# Reading a Nanobody Interface on Translation Initiation Factor IF-1

The surface the binder covers is a largely greasy patch on translation initiation factor IF-1 from Limisphaerales, formed by strands and the loops beside them. IF-1 is a small protein that helps bacteria begin protein synthesis.

Target, IF-1: MPGRGQWTVDAEVIACLAPGVYRARLANGHELVAFVRGRARMNAPAWQPGDHVQVVLSAYDLSSGQIVWNQESKAL

The binder is a nanobody, numbered here sequentially along its chain.

Starting nanobody: QVKLEESGGGLVQAGRSLRLSCAASEHLSSLLAIGWFRQAPGKERESVAVIFTRIDLTSYADSVKGRFTISRDNAKKTLYLQMNSLKPEDTAVYYCAAVDPRRRGKASWGQGTQVTVSS

Folding the sequences together gives this model.
């Protein structure tokens, strides 16, 4: 993780820009594009404004980050 | 390459506080990120707290939120971790780590400082 300069941070979804692509806001007000990576889009939730997502944020590029979520499904 | 040196670890009783320091060889503002990690015996190293320096964003692991505070003193080139309400589960080697824009793809690490929390 730190060897790649990446951390998972919480972000609030502000708007959906396209399928799997969102404008999101971090706790300090910084905004970025949060996106679902290619293959994972098939199983991704459709987040709404106000939802919170976990975003992999690179120290090298603060303008965008990959959304990660628990894809393991229990029959509940 | 930035050099990092942790200090302030030790043996403390549960419920007490401890403050860790990390001295850097370069100005902290020249780094993209700087933070604390820990590794308990038999477990993988995990992020504890980080500052993204360019946007001044702090982020904490859920297990330490409300108890630990990351901060920095840019004039002293020093990063801090204030650890309050310590639990035995916080026992680990604590590492300072930094992401240097001049050294892509590889974080710089300190040698670590041991924190042991007794019941």

On the target, Trp7, Val9, Leu26, Leu57, Ala59, Tyr60 and Leu62 supply most of the greasy surface, with Asn28 and His30 adding polarity. In the starting model, binder Ala33, Phe37, Val50, Phe52 and Val99 gather around Trp7, while Ile55 and Leu57 cover the area near Asn28. Complexes and binding outcomes alike are computed from models, not measured, so whether any design really binds is unknown.

Each step tests substitutions on the reference, the best design so far. The starting nanobody is the first reference.

## Step 1: L32A, D56G and L57Y

Determine whether the L32A, D56G, L57Y variant retains, exceeds or falls short of the reference's predicted binding. Binder Leu32 (CDR1) covers target Ala59 and Tyr60. In CDR2, Asp56 grazes Asn28 and Leu57 packs against Leu26 and Asn28.

Result: It is predicted to fall short, so the reference stays. Tyr57 gains Val9 and Ala27, and Gly56 still grazes Asn28, but Ala32 keeps only Ala59. The smaller Ala32 may leave Tyr60 less well covered, though the three effects cannot be separated.

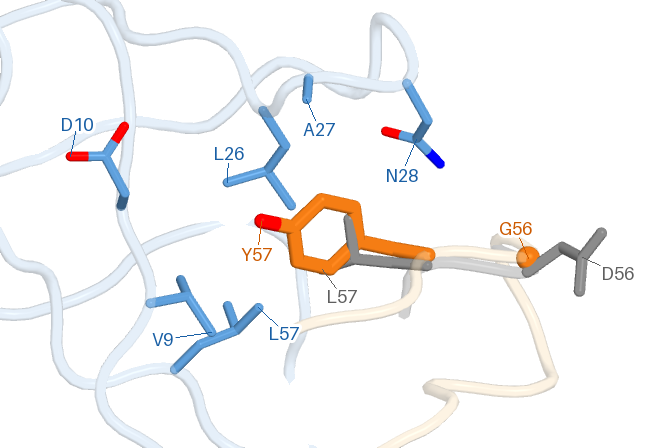
Close-up of L57Y and D56G near target Val9, Leu26, Ala27 and Asn28, with old side chains gray, new ones orange and target residues blue. Only one of the repeated predictions is pictured each time, with dashes for its possible hydrogen bonds; some don't hold up in repeat predictions, and the text doesn't count them.

## Step 2: V50W and I55R

Can V50W with I55R be regarded as beneficial for engagement of the target? Val50 (CDR2) sits on target Trp7. Ile55 (CDR2) packs against His30 and Leu62, and its backbone hydrogen-bonds to Asn28.

Result: No, the pair is predicted to be strongly detrimental, and the reference is unchanged. The model finds no dependable placement, so no new contacts can be read. A charged arginine is probably a poor match for greasy Leu62, but the bulkier Trp50 may also contribute.

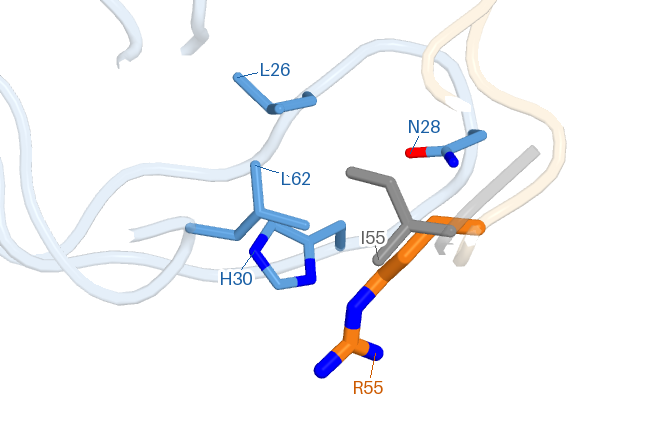
Close-up of I55R, laid onto the earlier design's pose, near target Leu26, Asn28, His30 and Leu62.

## Step 3: I55V and L57H

If we make I55V and L57H, do we lose affinity? Ile55 holds Asn28 through its backbone and covers His30 and Leu62; Leu57 rests on Leu26 and Asn28.

Result: Yes, predicted affinity falls a long way, and the reference stands. Again the complex cannot be placed reliably. Histidine is more polar than leucine and may suit Leu26 less well, but the shorter Val55 arrives with it, so the blame is shared.

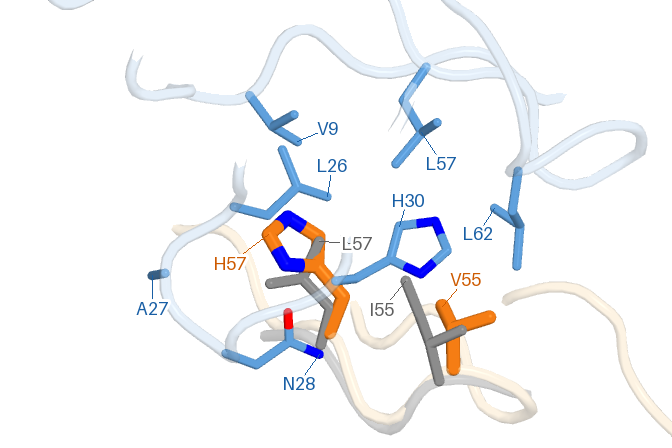
Close-up of I55V and L57H, laid onto the earlier design's pose, near target Leu26, Asn28, His30 and Leu62.

## Step 4: L57F and G105D

In which direction do L57F and G105D push binding? Leu57 covers target Leu26 and Asn28. Gly105 (CDR3) makes a backbone hydrogen bond to Tyr60.

Result: Upward, by prediction, and this variant becomes the reference with both substitutions. Phe57 keeps Leu26 and Asn28 and adds Val9. Asp105 loses the bond to Tyr60 and only brushes Gly3. The larger aromatic side chain plausibly covers more greasy surface, although G105D is not tested separately.

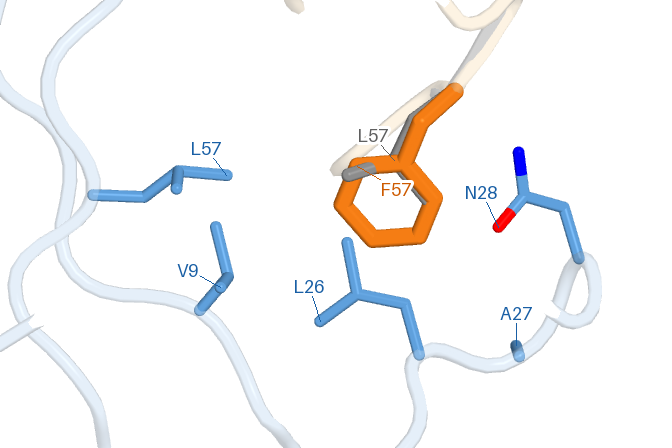
Close-up of L57F near target Val9, Leu26, Ala27, Asn28 and Leu57.

## Step 5: I55L and R104Q

Determine whether the I55L, R104Q variant retains, exceeds or falls short of the reference's predicted binding. Ile55 covers His30 and Leu62 and bonds to Asn28 through its backbone. Arg104 (CDR3) lies against Tyr60.

Result: It is predicted to fall far short; the reference is kept. No trustworthy arrangement emerges to compare. Leucine is as greasy as isoleucine, and glutamine mainly removes a charge, so simple chemistry does not explain so large a drop.

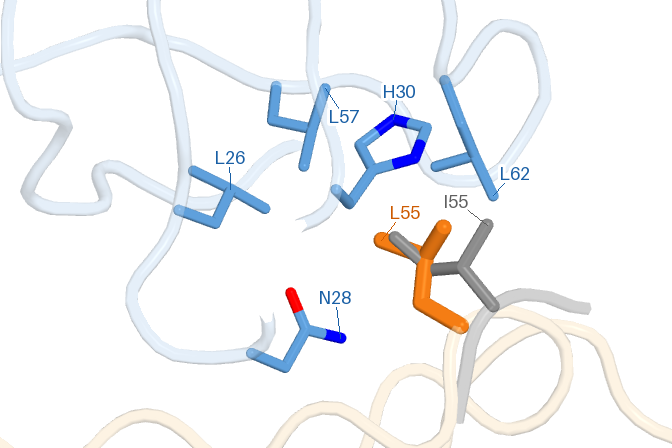
Close-up of I55L near target Leu26, Asn28, His30, Leu57 and Leu62.

## Step 6: A33F and I55Q

Can A33F with I55Q be regarded as beneficial for engagement of the target? Ala33 (CDR1) is a small residue against Trp7; Ile55 serves Asn28, His30 and Leu62.

Result: No, the model predicts a severe loss, and the reference does not move. The binder's position is too uncertain to read. Polar Gln55 probably suits Leu62 less well than isoleucine, but the much larger Phe33 could be equally responsible.

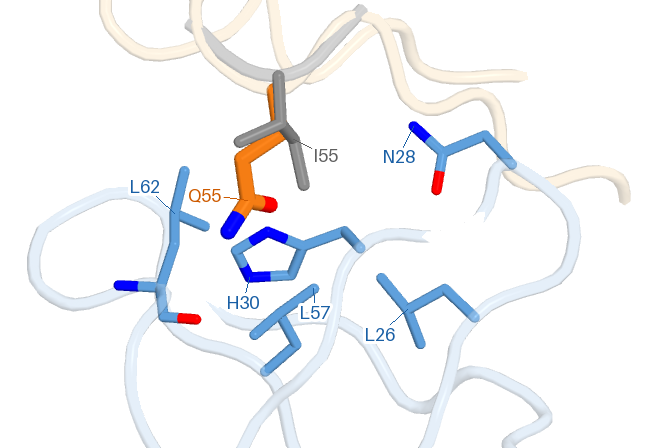
Close-up of I55Q, laid onto the earlier design's pose, near target Leu26, Asn28, His30 and Leu62.

## Step 7: L32T and V50L

If we make L32T and V50L, do we lose affinity? Leu32 covers Ala59 and Tyr60, while Val50 packs against Trp7.

Result: Yes, a large loss is predicted, and the reference holds. The prediction gives no reliable contacts. Threonine is smaller and more polar than leucine, which may weaken the cover over Ala59 and Tyr60; V50L cannot be cleared or blamed.

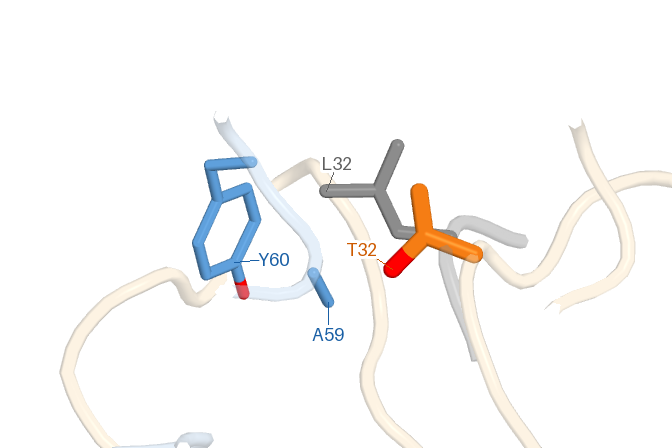
Close-up of L32T near target Ala59 and Tyr60.

## Step 8: I55L and D56N

In which direction do I55L and D56N push binding? Ile55 has its backbone bond to Asn28 and its packing on His30 and Leu62. Its neighbor Asp56 merely grazes Asn28.

Result: Downward, according to the model, so the reference remains. This time the pose is readable: Leu55 retains every listed contact of Ile55, and Asn56 still grazes Asn28. The contacts therefore do not explain the decline.

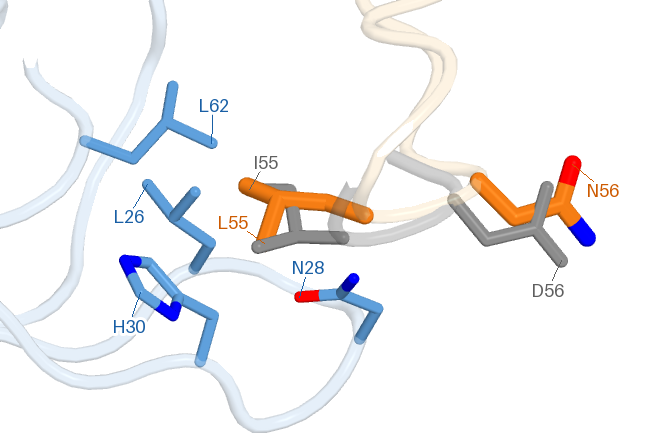
Close-up of I55L and D56N near target Leu26, Asn28, His30 and Leu62.

## Step 9: L32Y and I55V

Determine whether the L32Y, I55V variant retains, exceeds or falls short of the reference's predicted binding. Leu32 faces Ala59 and Tyr60; Ile55 faces Asn28, His30 and Leu62.

Result: It falls far short in the prediction, leaving the reference as it is. The modeled complex is not settled enough to show new contacts. Tyrosine brings extra size and a polar group to position 32, which may fit poorly, while Val55 is a second possible cause.

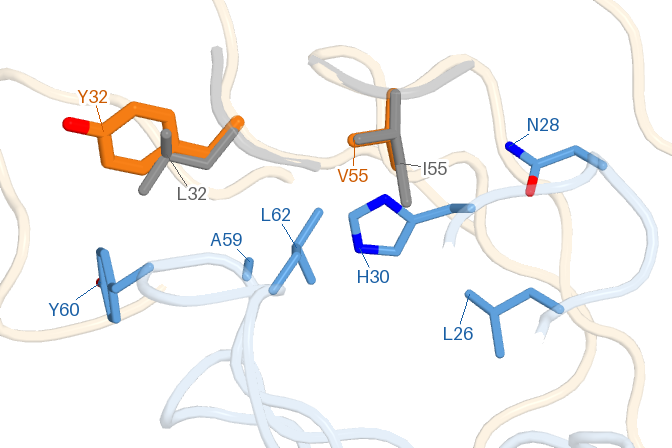
Close-up of I55V and L32Y near target Asn28, His30, Ala59, Tyr60 and Leu62.

## Step 10: K106Q and A107E

Can K106Q with A107E be regarded as beneficial for engagement of the target? Both old residues are in CDR3 and touch the target only lightly: Lys106 at Gly3, Ala107 at Pro2 and Gly3.

Result: Yes, the pair is predicted to be beneficial, and both substitutions enter the reference. The Glu107 side chain hydrogen-bonds to the backbone of Arg4 and Gly5 and packs against Arg4. Gln106 has no lasting contact, and framework Trp109 loses Pro2. Glutamate's negative charge plausibly suits positive Arg4, though K106Q may also matter.

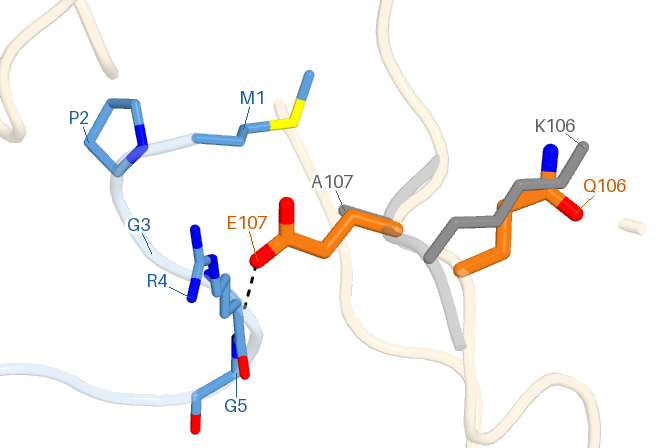
Close-up of A107E and K106Q near target Pro2, Gly3, Arg4 and Gly5.

## Step 11: R54Y and D56E

If we make R54Y and D56E, do we lose affinity? In CDR2, Arg54 brushes Leu62 and Asp56 brushes Asn28.

Result: Yes, predicted affinity falls, and the reference is retained. Tyr54 has no steady contact with the target, whereas Glu56 still brushes Asn28. Losing so light a touch at Leu62 hardly accounts for the decline, so the cause stays open.

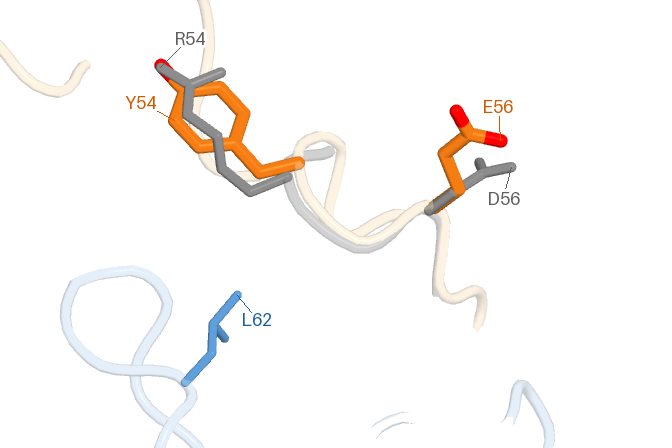
Close-up of D56E and R54Y near target Leu62.

## Step 12: F52Q and S59Y

In which direction do F52Q and S59Y push binding? Phe52 (CDR2) packs against Trp7, Val9, Leu57, Ala59 and Leu62. Ser59 only skims Thr8 and Val9.

Result: Sharply downward in the prediction; the reference persists. Gln52 merely skims the five residues that Phe52 covered, and Ser47 loses its hydrogen bond to Trp7. Tyr59 does pack on Thr8, Val9 and Asp10, and Arg54 gains Leu62. Polar glutamine is probably a weak substitute for an aromatic ring on this greasy surface.

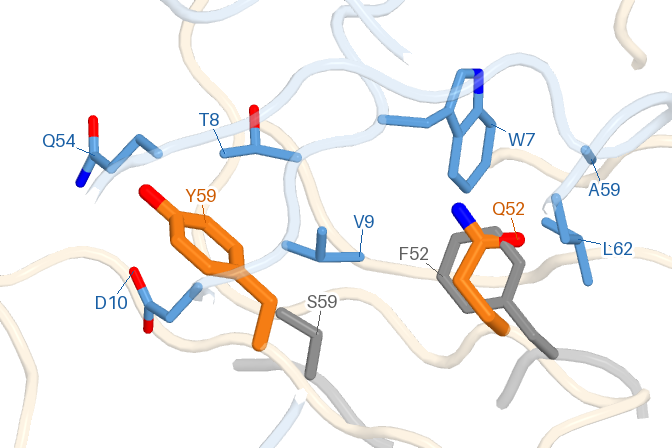
Close-up of F52Q and S59Y near target Trp7, Thr8, Val9, Asp10, Ala59 and Leu62.

## Step 13: F52L and R104Q

Determine whether the F52L, R104Q variant retains, exceeds or falls short of the reference's predicted binding. Phe52 spans Trp7, Val9, Leu57, Ala59 and Leu62. Arg104 packs against Tyr60 and bonds to it through its backbone.

Result: It is predicted to fall far short, and the reference carries on. Leu52 keeps only Trp7, while Phe37, Ser47 and Val99 all lose their contacts with Trp7. Gln104 keeps both of its interactions. Leucine is greasy but smaller than phenylalanine, which may be why it covers less.

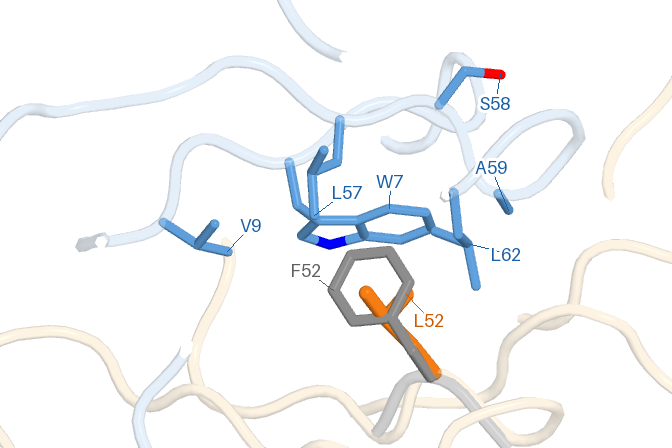
Close-up of F52L near target Trp7, Val9, Leu57, Ala59 and Leu62.

## Step 14: V50F, D56E and E107P

Can V50F, D56E and E107P together be regarded as beneficial for engagement of the target? Val50 packs on Trp7, Asp56 grazes Asn28, and the Glu107 side chain bonds to the backbone of Arg4 and Gly5 while packing on Arg4.

Result: No, the set is predicted to be detrimental, and the reference is not replaced. Phe50 touches Trp7 and Val9, but Phe52 loses Val9. Glu56 still grazes Asn28, and Pro107 exchanges Glu107's contacts for Gly3. The added bulk at position 50 may shift contact rather than add it; the other changes remain possible causes.

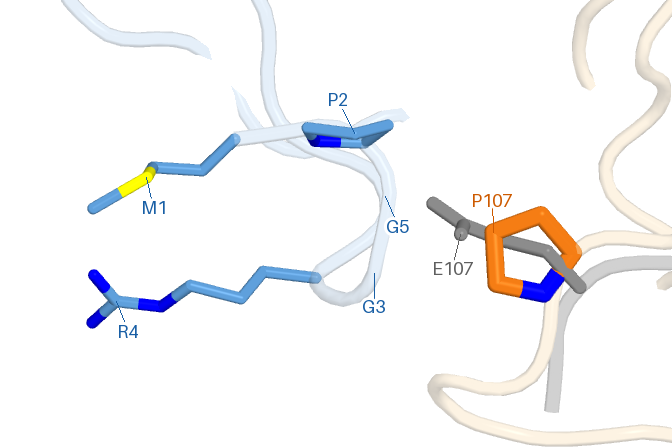
Close-up of E107P near target Pro2, Gly3, Arg4 and Gly5.

## Step 15: A33G, F57E and D105F

If we make A33G, F57E and D105F, do we lose affinity? Ala33 packs on Trp7, Phe57 covers Val9, Leu26 and Asn28, and Asp105 lightly touches Tyr60.

Result: Yes, a large drop is predicted, and the reference survives intact. The model commits to no clear pose. A negative charge at position 57 is probably unwelcome beside Val9 and Leu26, but the other two substitutions cannot be excluded.

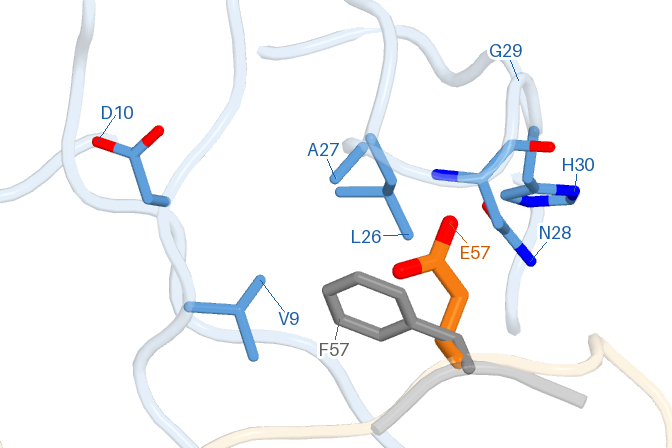
Close-up of F57E, laid onto the earlier design's pose, near target Val9, Leu26, Ala27 and Asn28.

## Step 16: T53I, R103I and E107L

In which direction do T53I, R103I and E107L push binding? Thr53 (CDR2) has no steady contact, Arg103 (CDR3) brushes Tyr60, and Glu107 holds Arg4 and Gly5.

Result: Upward, by prediction, and all three substitutions join the reference. The Ile103 backbone now hydrogen-bonds to Tyr60. Leu107 gives up the bonds to Arg4 and Gly5 and packs on Gly3, while Ile53 still has no steady contact. The new bond at 103 may help offset those lost at 107, but no single substitution can claim the gain.

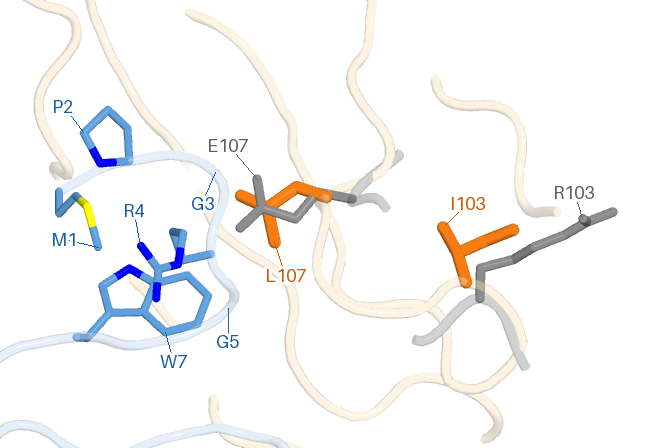
Close-up of E107L and R103I near target Gly3, Arg4, Gly5 and Trp7.

## The best design

The last reference is the overall best, predicted to bind far better than the starting nanobody. It carries T53I, L57F, R103I, G105D, K106Q and A107L.

Best nanobody: QVKLEESGGGLVQAGRSLRLSCAASEHLSSLLAIGWFRQAPGKERESVAVIFIRIDFTSYADSVKGRFTISRDNAKKTLYLQMNSLKPEDTAVYYCAAVDPRIRDQLSWGQGTQVTVSS

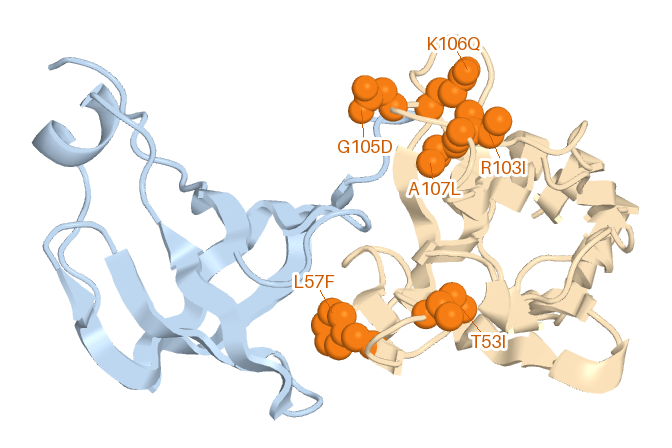
The whole final complex, with the target pale blue, the binder pale orange and the side chains that differ from the start shown as orange spheres.

## What this target wants from a binder

The predictions favor a greasy, well-fitted CDR2. Phe52 is central: both polar glutamine and smaller leucine lose much of its contact. Position 57 favors phenylalanine over Val9 and Leu26; tyrosine, histidine and glutamate appear only in losing combinations. Position 55 favors isoleucine, since valine, leucine, glutamine and arginine all lose, though always with a partner substitution.

Around Trp7, the models favor keeping Ala33 and Val50, as every replacement tried at either position belongs to a losing set. The same holds for Leu32 over Ala59 and Tyr60. In CDR3, backbone hydrogen bonds to Tyr60 recur, and the best model has them from Ile103 and Asp105.

Position 107 is more tolerant: glutamate and then leucine both occur in improved designs, so a charge there is not essential, while proline occurs in a weaker one. The main things to avoid are polar or charged side chains on the greasy CDR2 contacts and swaps at positions that already fit. Because substitutions are made together, the lessons for single positions remain provisional.